User: The target is the N-terminal domain-containing protein of the magnesium transporter MgtE, from Vibrio parahaemolyticus.

Target sequence: MMIDSSQLQINRKVPHLLAEIIKAIESTEDLSFLKDYQEAQIANILESVNIAYRKRVIEAVPPEKYWTVLNLLRYDTAKHIHQSLNKELQHERLAYITDSELIIFADFLPTEFVDEYLIDQSEESVAHIQQALSYEITKWGDMPSRIF

Starting minibinder: MSEEKERKKEFLVLRVIIFLVAYKNARRLAERYENGEISYEEYKREFKEIRREMEELLREVDEIEKQ

Predicted complex (target, then binder):
């Protein structure tokens, strides 16, 4: 695995954010300051913190950034975090999902939601989703590396 | 007319669901390879099987839609 330099720069700021999060949690302060951080910084925190803190952190992420943050996590981490939310919070975040995120995360989304999402789309949109899936499946057949 | 458009969309949605299942299976297979659980040769063999099964289902849907 090769570490690119942009990832190293993001990681240099993570210790300061981590310290602020821990301090806020221990002081029972809100985590609204997360709105001022980039999704990549938040994703790095979620990969780094104790599992007990992950729920507090992800619940404080603005709902419109939620799927972007999850898409920057390792898949198993994203799945675990999503499944840790209560069902009402999960439902609220589903309103912000895009076609590409639906494809990526379909494995842990409710089956009835995925079916209803597709039924509610226009014929043209469903055809574009089919085409994207077809291309992704073809690319995986040609990819011998761990670049998923 | 409206019934014909609705039927066409239903088959299109069914095809997408078939692609989604194949995609999910391929993702799980890729994770096993990245985690060192299977060899690259095992990955290639199982991926071809996922694709073959998907293509068979799509062909069956095509036949049903023609009726």
């Amino acid at each position: 695995m090769m570490i690119d330099s942009s990832q190293l720069q993001i990681n240099r700021k993570v210790p300061h954010l981590l310290a602020e999060i821990i301090k806020a949690i221990e002081s029972t302060e809100d985590l609204s300051f997360l709105k001022d951080y980039q999704e990549a910084q938040i994703a790095n925190i979620l990969e780094s913190v104790n599992i007990a803190y992950r729920k507090r952190v992800i619940e404080a992420v603005p709902p419109e950034k939620y799927w972007t943050v999850l898409n920057l996590l390792r898949y198993d981490t994203a799945k675990h975090i999503h499944q840790s939310l209560n069902k009402e919070l999960q439902h609220e975040r589903l309103a912000y999902i895009t076609d590409s995120e639906l494809i990526i995360f379909a494995d842990f989304l409710p089956t009835e939601f995925v079916d209803e999402y597709l039924i509610d789309q226009s014929e043209e949109s469903v055809a574009h989703i089919q085409q994207a899936l077809s291309y992704e499946i073809t690319k995986w057949g040609d990819m011998p590396s761990r670049i998923f | 007319m409206s019934e014909e458009k609705e039927r066409k969309k239903e088959f299109l949605v069914l095809r997408v669901i078939i692609f989604l299942v194949a995609y999910k299976n391929a993702r799980r297979l890729a994770e096993r390879y990245e985690n060192g659980e299977i060899s690259y040769e095992e990955y290639k063999r199982e991926f071809k099987e996922i694709r073959r099964e998907m293509e068979e289902l799509l062909r069956e849907v095509d036949e049903i839609e023609k009726q």

How does this design sit?

Advisor: All structures and binding outcomes here are computed, not measured. The binder has 67 residues, so every higher number below belongs to the target.

Helix 1 makes most of the contacts. K8 forms a salt bridge with E123, while V13, V16, F19, L20 and Y23 cover a largely hydrophobic stretch including the target's L118, V126, L133 and I137. From helix 2, Y43 and F47 meet the region around W140. Each round is compared with the baseline, the best design so far.

User: Binder R15 only grazes the target's Q130. What does R15Q do?

Advisor: It is predicted to leave binding about the same. Q15 hydrogen-bonds to Q130, but that may add little where water offers similar bonds. R15 stays.

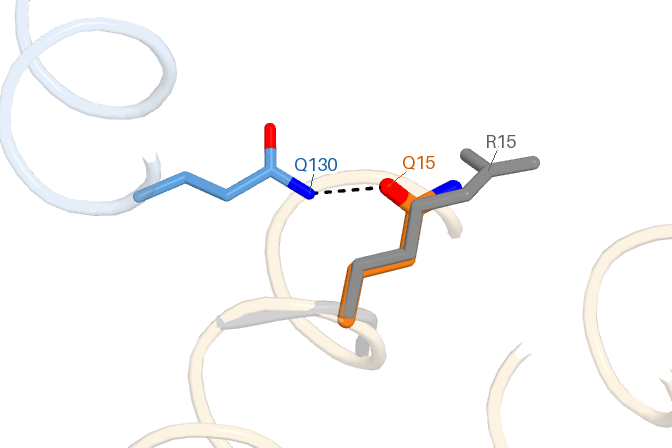
R15Q near Q130, with the old side chain gray, the new one orange and target residues blue. The close-ups each come from a single predicted structure, whose polar contacts are dashed; the discussion ignores those that don't recur across predictions.

User: Next come L20H and Y40H. L20 rests on the target's L133, and Y40 on P144.

Advisor: The pair is predicted to improve binding and enters the baseline. H20 nestles against A106, T111 and V114, hydrogen-bonding to T111 and the A106 backbone. H40 bonds to the backbone of M143 and S145. Histidine's compact polar ring plausibly suits both sites, though this round cannot divide the credit.

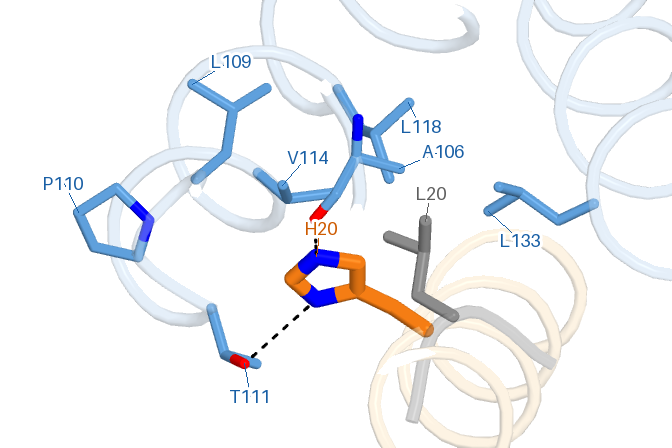
L20H among target A106, T111, V114 and L133.

User: What about K8G with Y43F? K8 pairs with the target's E123, and Y43 hydrogen-bonds to the W140 backbone.

Advisor: Together they are predicted to impair binding severely. G8 has no lasting contact, and F43, lacking the hydroxyl, only brushes W140. Either lost polar link could matter, and glycine may also loosen the helix. Both swaps are dropped.

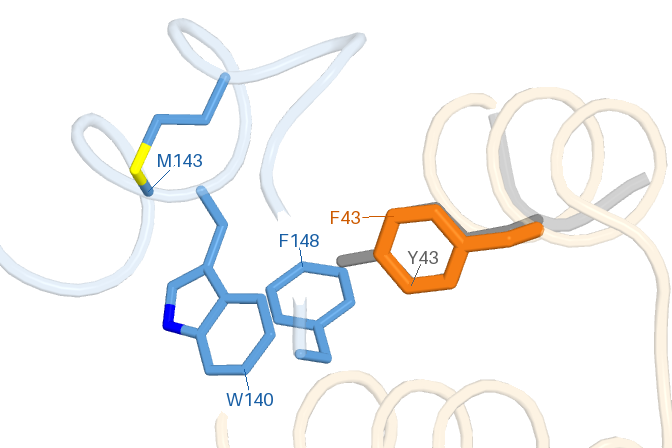
Y43F beside target W140, M143 and F148.

User: A22 just reaches the target's I137. How does A22L fare?

Advisor: The larger residue is predicted to impair binding, so alanine stays. L22 touches I137 just as lightly, and the contacts do not explain the loss.

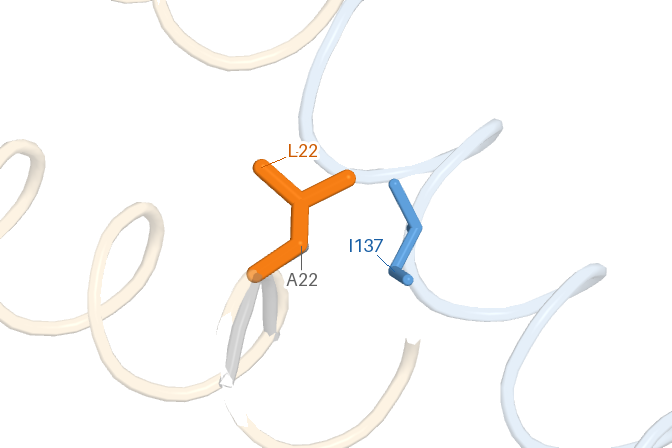
A22L near target I137.

User: Suppose H20L comes with R27K. H20 bonds to the target's A106 and T111, while R27 lies against Y75, D107 and W140.

Advisor: That combination is predicted to impair binding and is set aside. L20 contacts I103 and L133 without histidine's hydrogen bonds, and binder I17 leaves T111 and V114. K27 keeps Y75 and bonds to the I104 backbone, but loses D107 and W140. Either swap could be responsible.

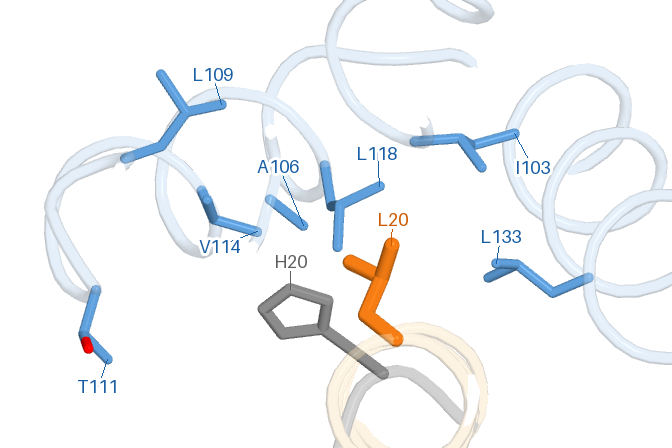
H20L among target I103, A106, T111, V114 and L133.

User: And R27K with M54K? R27 has those same partners, and M54 touches the target's I137.

Advisor: These too are predicted to impair binding, leaving the baseline unchanged. K27 retains all of arginine's partners this time, but K54 makes no stable contact, and binder F19 also loses I137. A charge may be unwelcome beside that hydrophobic residue, although R27K could contribute.

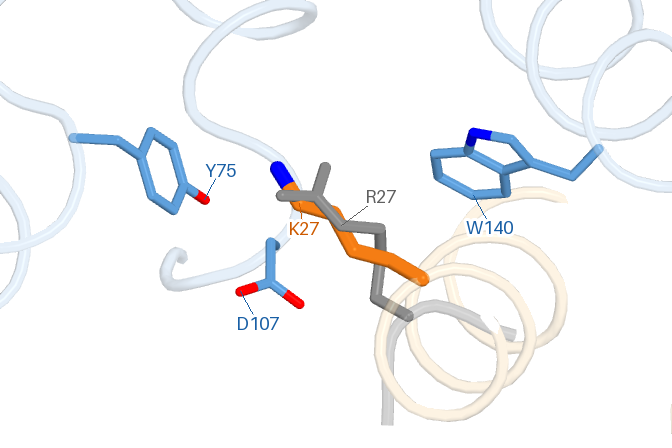
R27K with target Y75, D107 and W140.

User: What happens with R15Y and Y23M? R15 now leans on the target's Q130, and Y23 spans A106, D107, E136, I137 and W140.

Advisor: They are predicted to impair binding greatly, and neither is kept. The binder shifts position: Y15 meets L133, M23 meets I104, and K8 loses its salt bridge. Tyrosine's broad ring at 23 may hold the helix in register, but the swap at 15 could also drive the move.

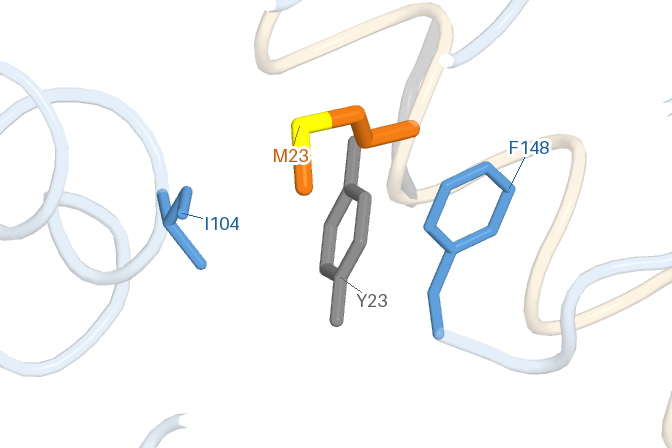
Y23M near target I104 and F148, with the old binder laid onto the new pose.

User: What of H20I alone, replacing the residue bonded to the target's A106 and T111?

Advisor: Isoleucine is predicted to impair binding, so H20 remains. I20 contacts L133 instead, and binder I17 loses T111, V114 and D115. This isolates position 20 and agrees with the leucine variants: hydrogen bonding there seems to hold helix 1 against the T111 side of the site.

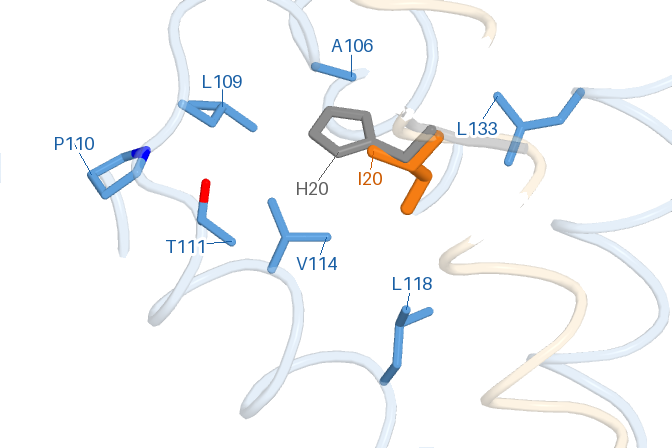
H20I among target A106, T111, V114 and L133.

User: Binder E34 touches the target's F148. What follows from E34P?

Advisor: Proline is predicted to impair binding and is discarded. P34 still touches F148, but binder E31 loses its salt bridge with K79. Having no backbone NH, proline probably distorts this part of helix 1.

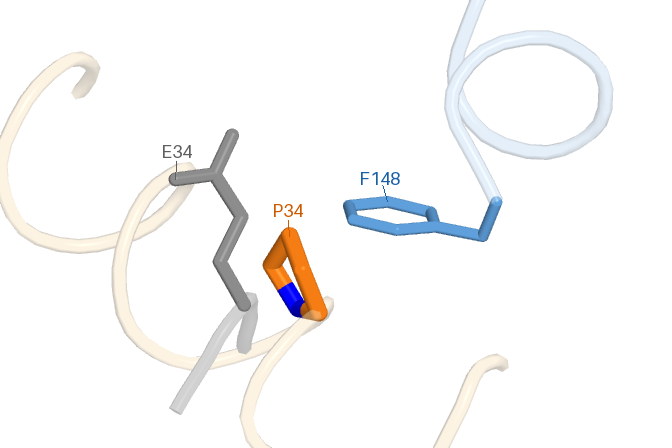
E34P beside target F148.

User: Consider A26F and F47M. A26 sits against the target's W140, and F47 against I137, W140 and G141.

Advisor: The pair is predicted to make little difference to binding, so the baseline stands. F26 reaches I137, while M47 only skims W140 and G141. A gain at one position may offset a loss at the other, or both may be tolerated.

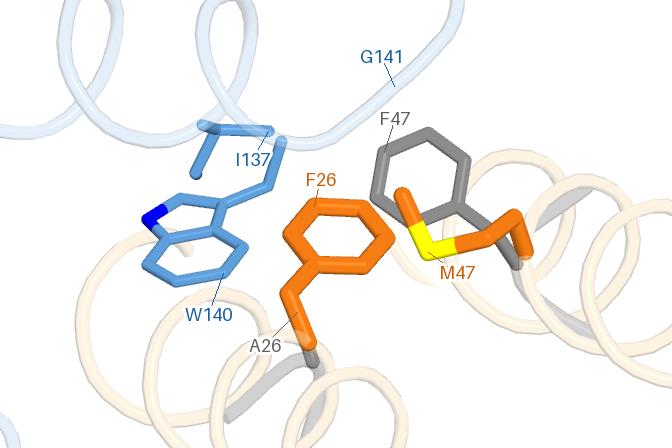
F47M and A26F around target I137, W140 and G141.

User: How about K24V with R27Y? K24 touches the target's D107 and bonds to the L109 backbone, and R27 meets Y75, D107 and W140.

Advisor: They are predicted to impair binding drastically and are not carried forward. No reliable bound arrangement emerges, so new contacts cannot be described. Removing both positive charges beside acidic D107 is a plausible cause.

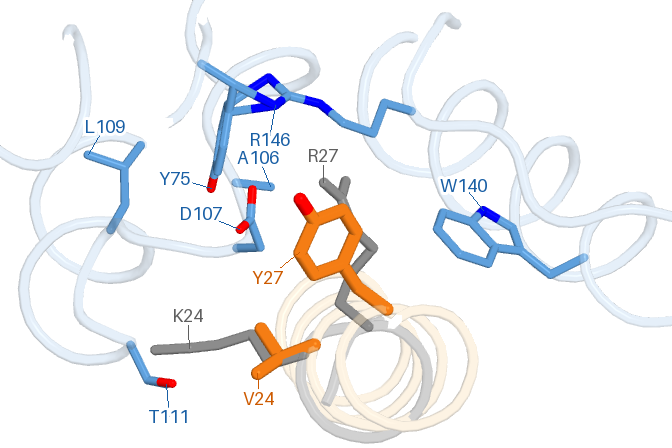
R27Y and K24V near target Y75, D107, L109 and W140.

User: Then I17V and E31R? I17 contacts the target's T111, V114 and D115. E31 pairs with K79 but lies near like-charged D107.

Advisor: This pairing is predicted to impair binding, and both are dropped. The shorter V17 retains only D115. R31 gains a salt bridge to D107 but now sits near positive K79, trading one repulsion for another. Lost hydrophobic contact at 17 may be the cost, though it is not isolated.

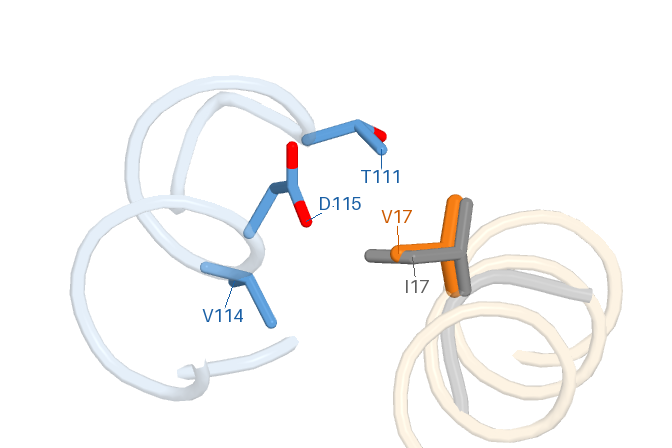
I17V beside target T111, V114 and D115.

User: What does E31G do to that position between the target's K79 and D107?

Advisor: Glycine is predicted to leave binding essentially unchanged, and E31 stays. G31 makes no persistent contact, while binder A30 and Y33 pick up M143. Glutamate's attraction and repulsion may roughly cancel, or the new contacts may compensate.

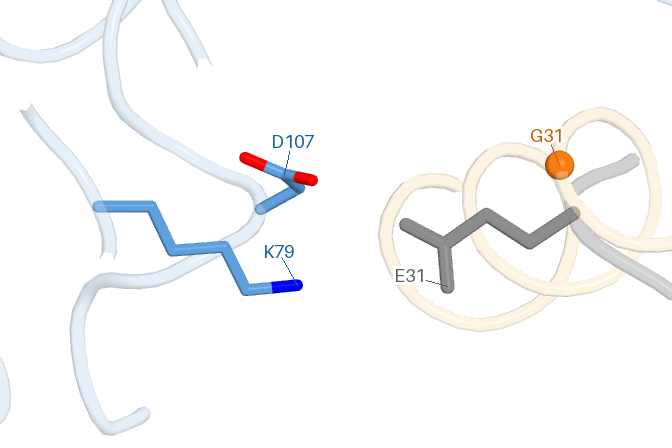
E31G near target K79 and D107.

User: And R27L by itself, where arginine meets the target's Y75, D107 and W140?

Advisor: This single swap is predicted to impair binding sharply, so R27 is retained. L27 keeps only W140, and elsewhere H20 loses T111 and Y23 loses D107. Arginine's reach and charge probably suit this mix of aromatic and acidic residues. Both lysine designs also fall short, though each carries another swap.

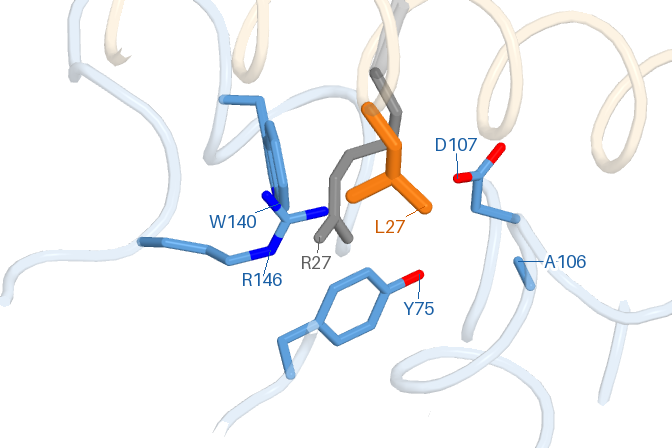
R27L with target Y75, D107 and W140.

User: Binder F19 covers the target's Q130, L133, S134 and I137. What about F19V?

Advisor: Valine is predicted to improve binding and joins the baseline. V19 itself touches just L133, while binder V16 regains V126 and K8 eases away from E123. The bulky ring may have kept the helix from settling, so wider contact need not mean a better fit.

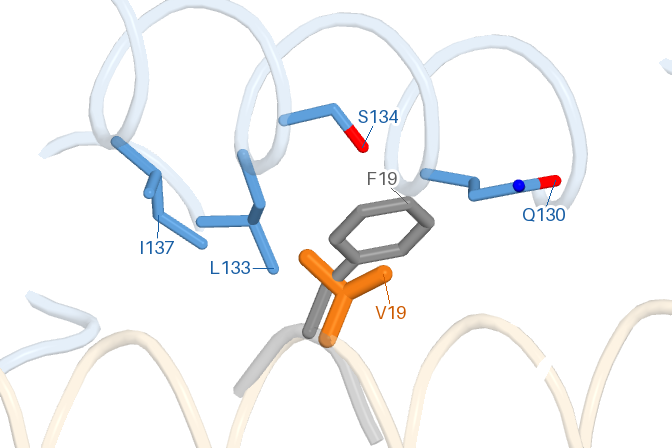
F19V against target Q130, L133, S134 and I137.

User: What comes of K8R with F47H? K8 now only brushes the target's E123, and F47 rests on I137 and G141.

Advisor: These swaps are predicted to improve binding, and both are kept. R8 forms a salt bridge with E123. H47 contacts I137, W140 and G141 and hydrogen-bonds to the backbone of I137 and G141, while binder R51 gains I137. Arginine's reach and histidine's polar ring could each help, and their shares are unknown.

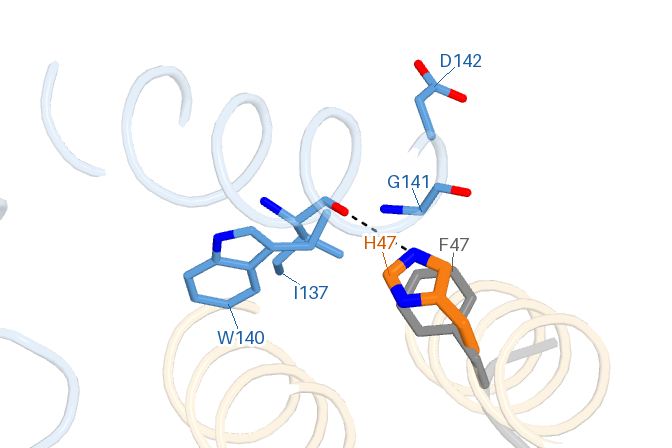
F47H beside target I137, W140, G141 and D142.

User: Which design is best overall?

Advisor: The one carrying K8R, F19V, L20H, Y40H and F47H. It is predicted to bind far better than the start, with a confidently modelled interface.

Final sequence: MSEEKERRKEFLVLRVIIVHVAYKNARRLAERYENGEISHEEYKREHKEIRREMEELLREVDEIEKQ

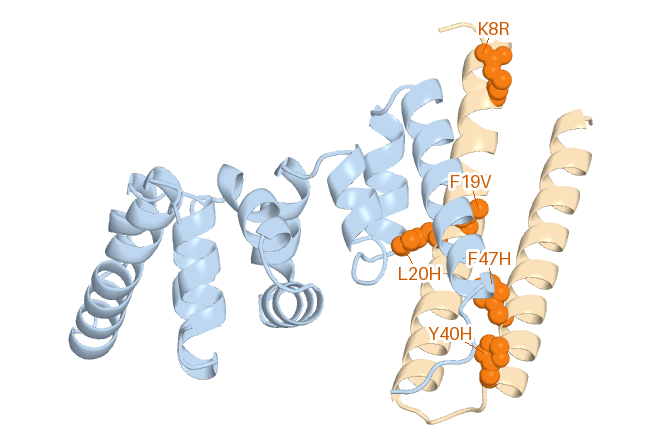
The final complex, with the target pale blue, the binder pale orange and side chains that differ from the start as orange spheres.

User: So what does this target want from a binder?

Advisor: The predictions favor a hydrophobic helix face held by well-placed polar groups. Binder V13, V16 and I17 cover the target's V114, L118 and V126, and a small hydrophobic residue at 19 suits L133. The clearest single-swap evidence supports that valine, histidine at 20 bonding to A106 and T111, and arginine at 27 beside D107 and W140.

Support from paired swaps is less certain. It favors arginine at 8 for E123, tyrosine at 23 across I137 and W140, and lysine at 24 near D107. On helix 2, it favors H40, Y43 and H47, all hydrogen-bonding to the target backbone between I137 and S145. Positions 15 and 31 each tolerate some change.

The predictions argue against aliphatic residues at 20 or 27, leucine at 22, the bulk of phenylalanine at 19, proline at 34 and stripping positive charge from the face beside D107.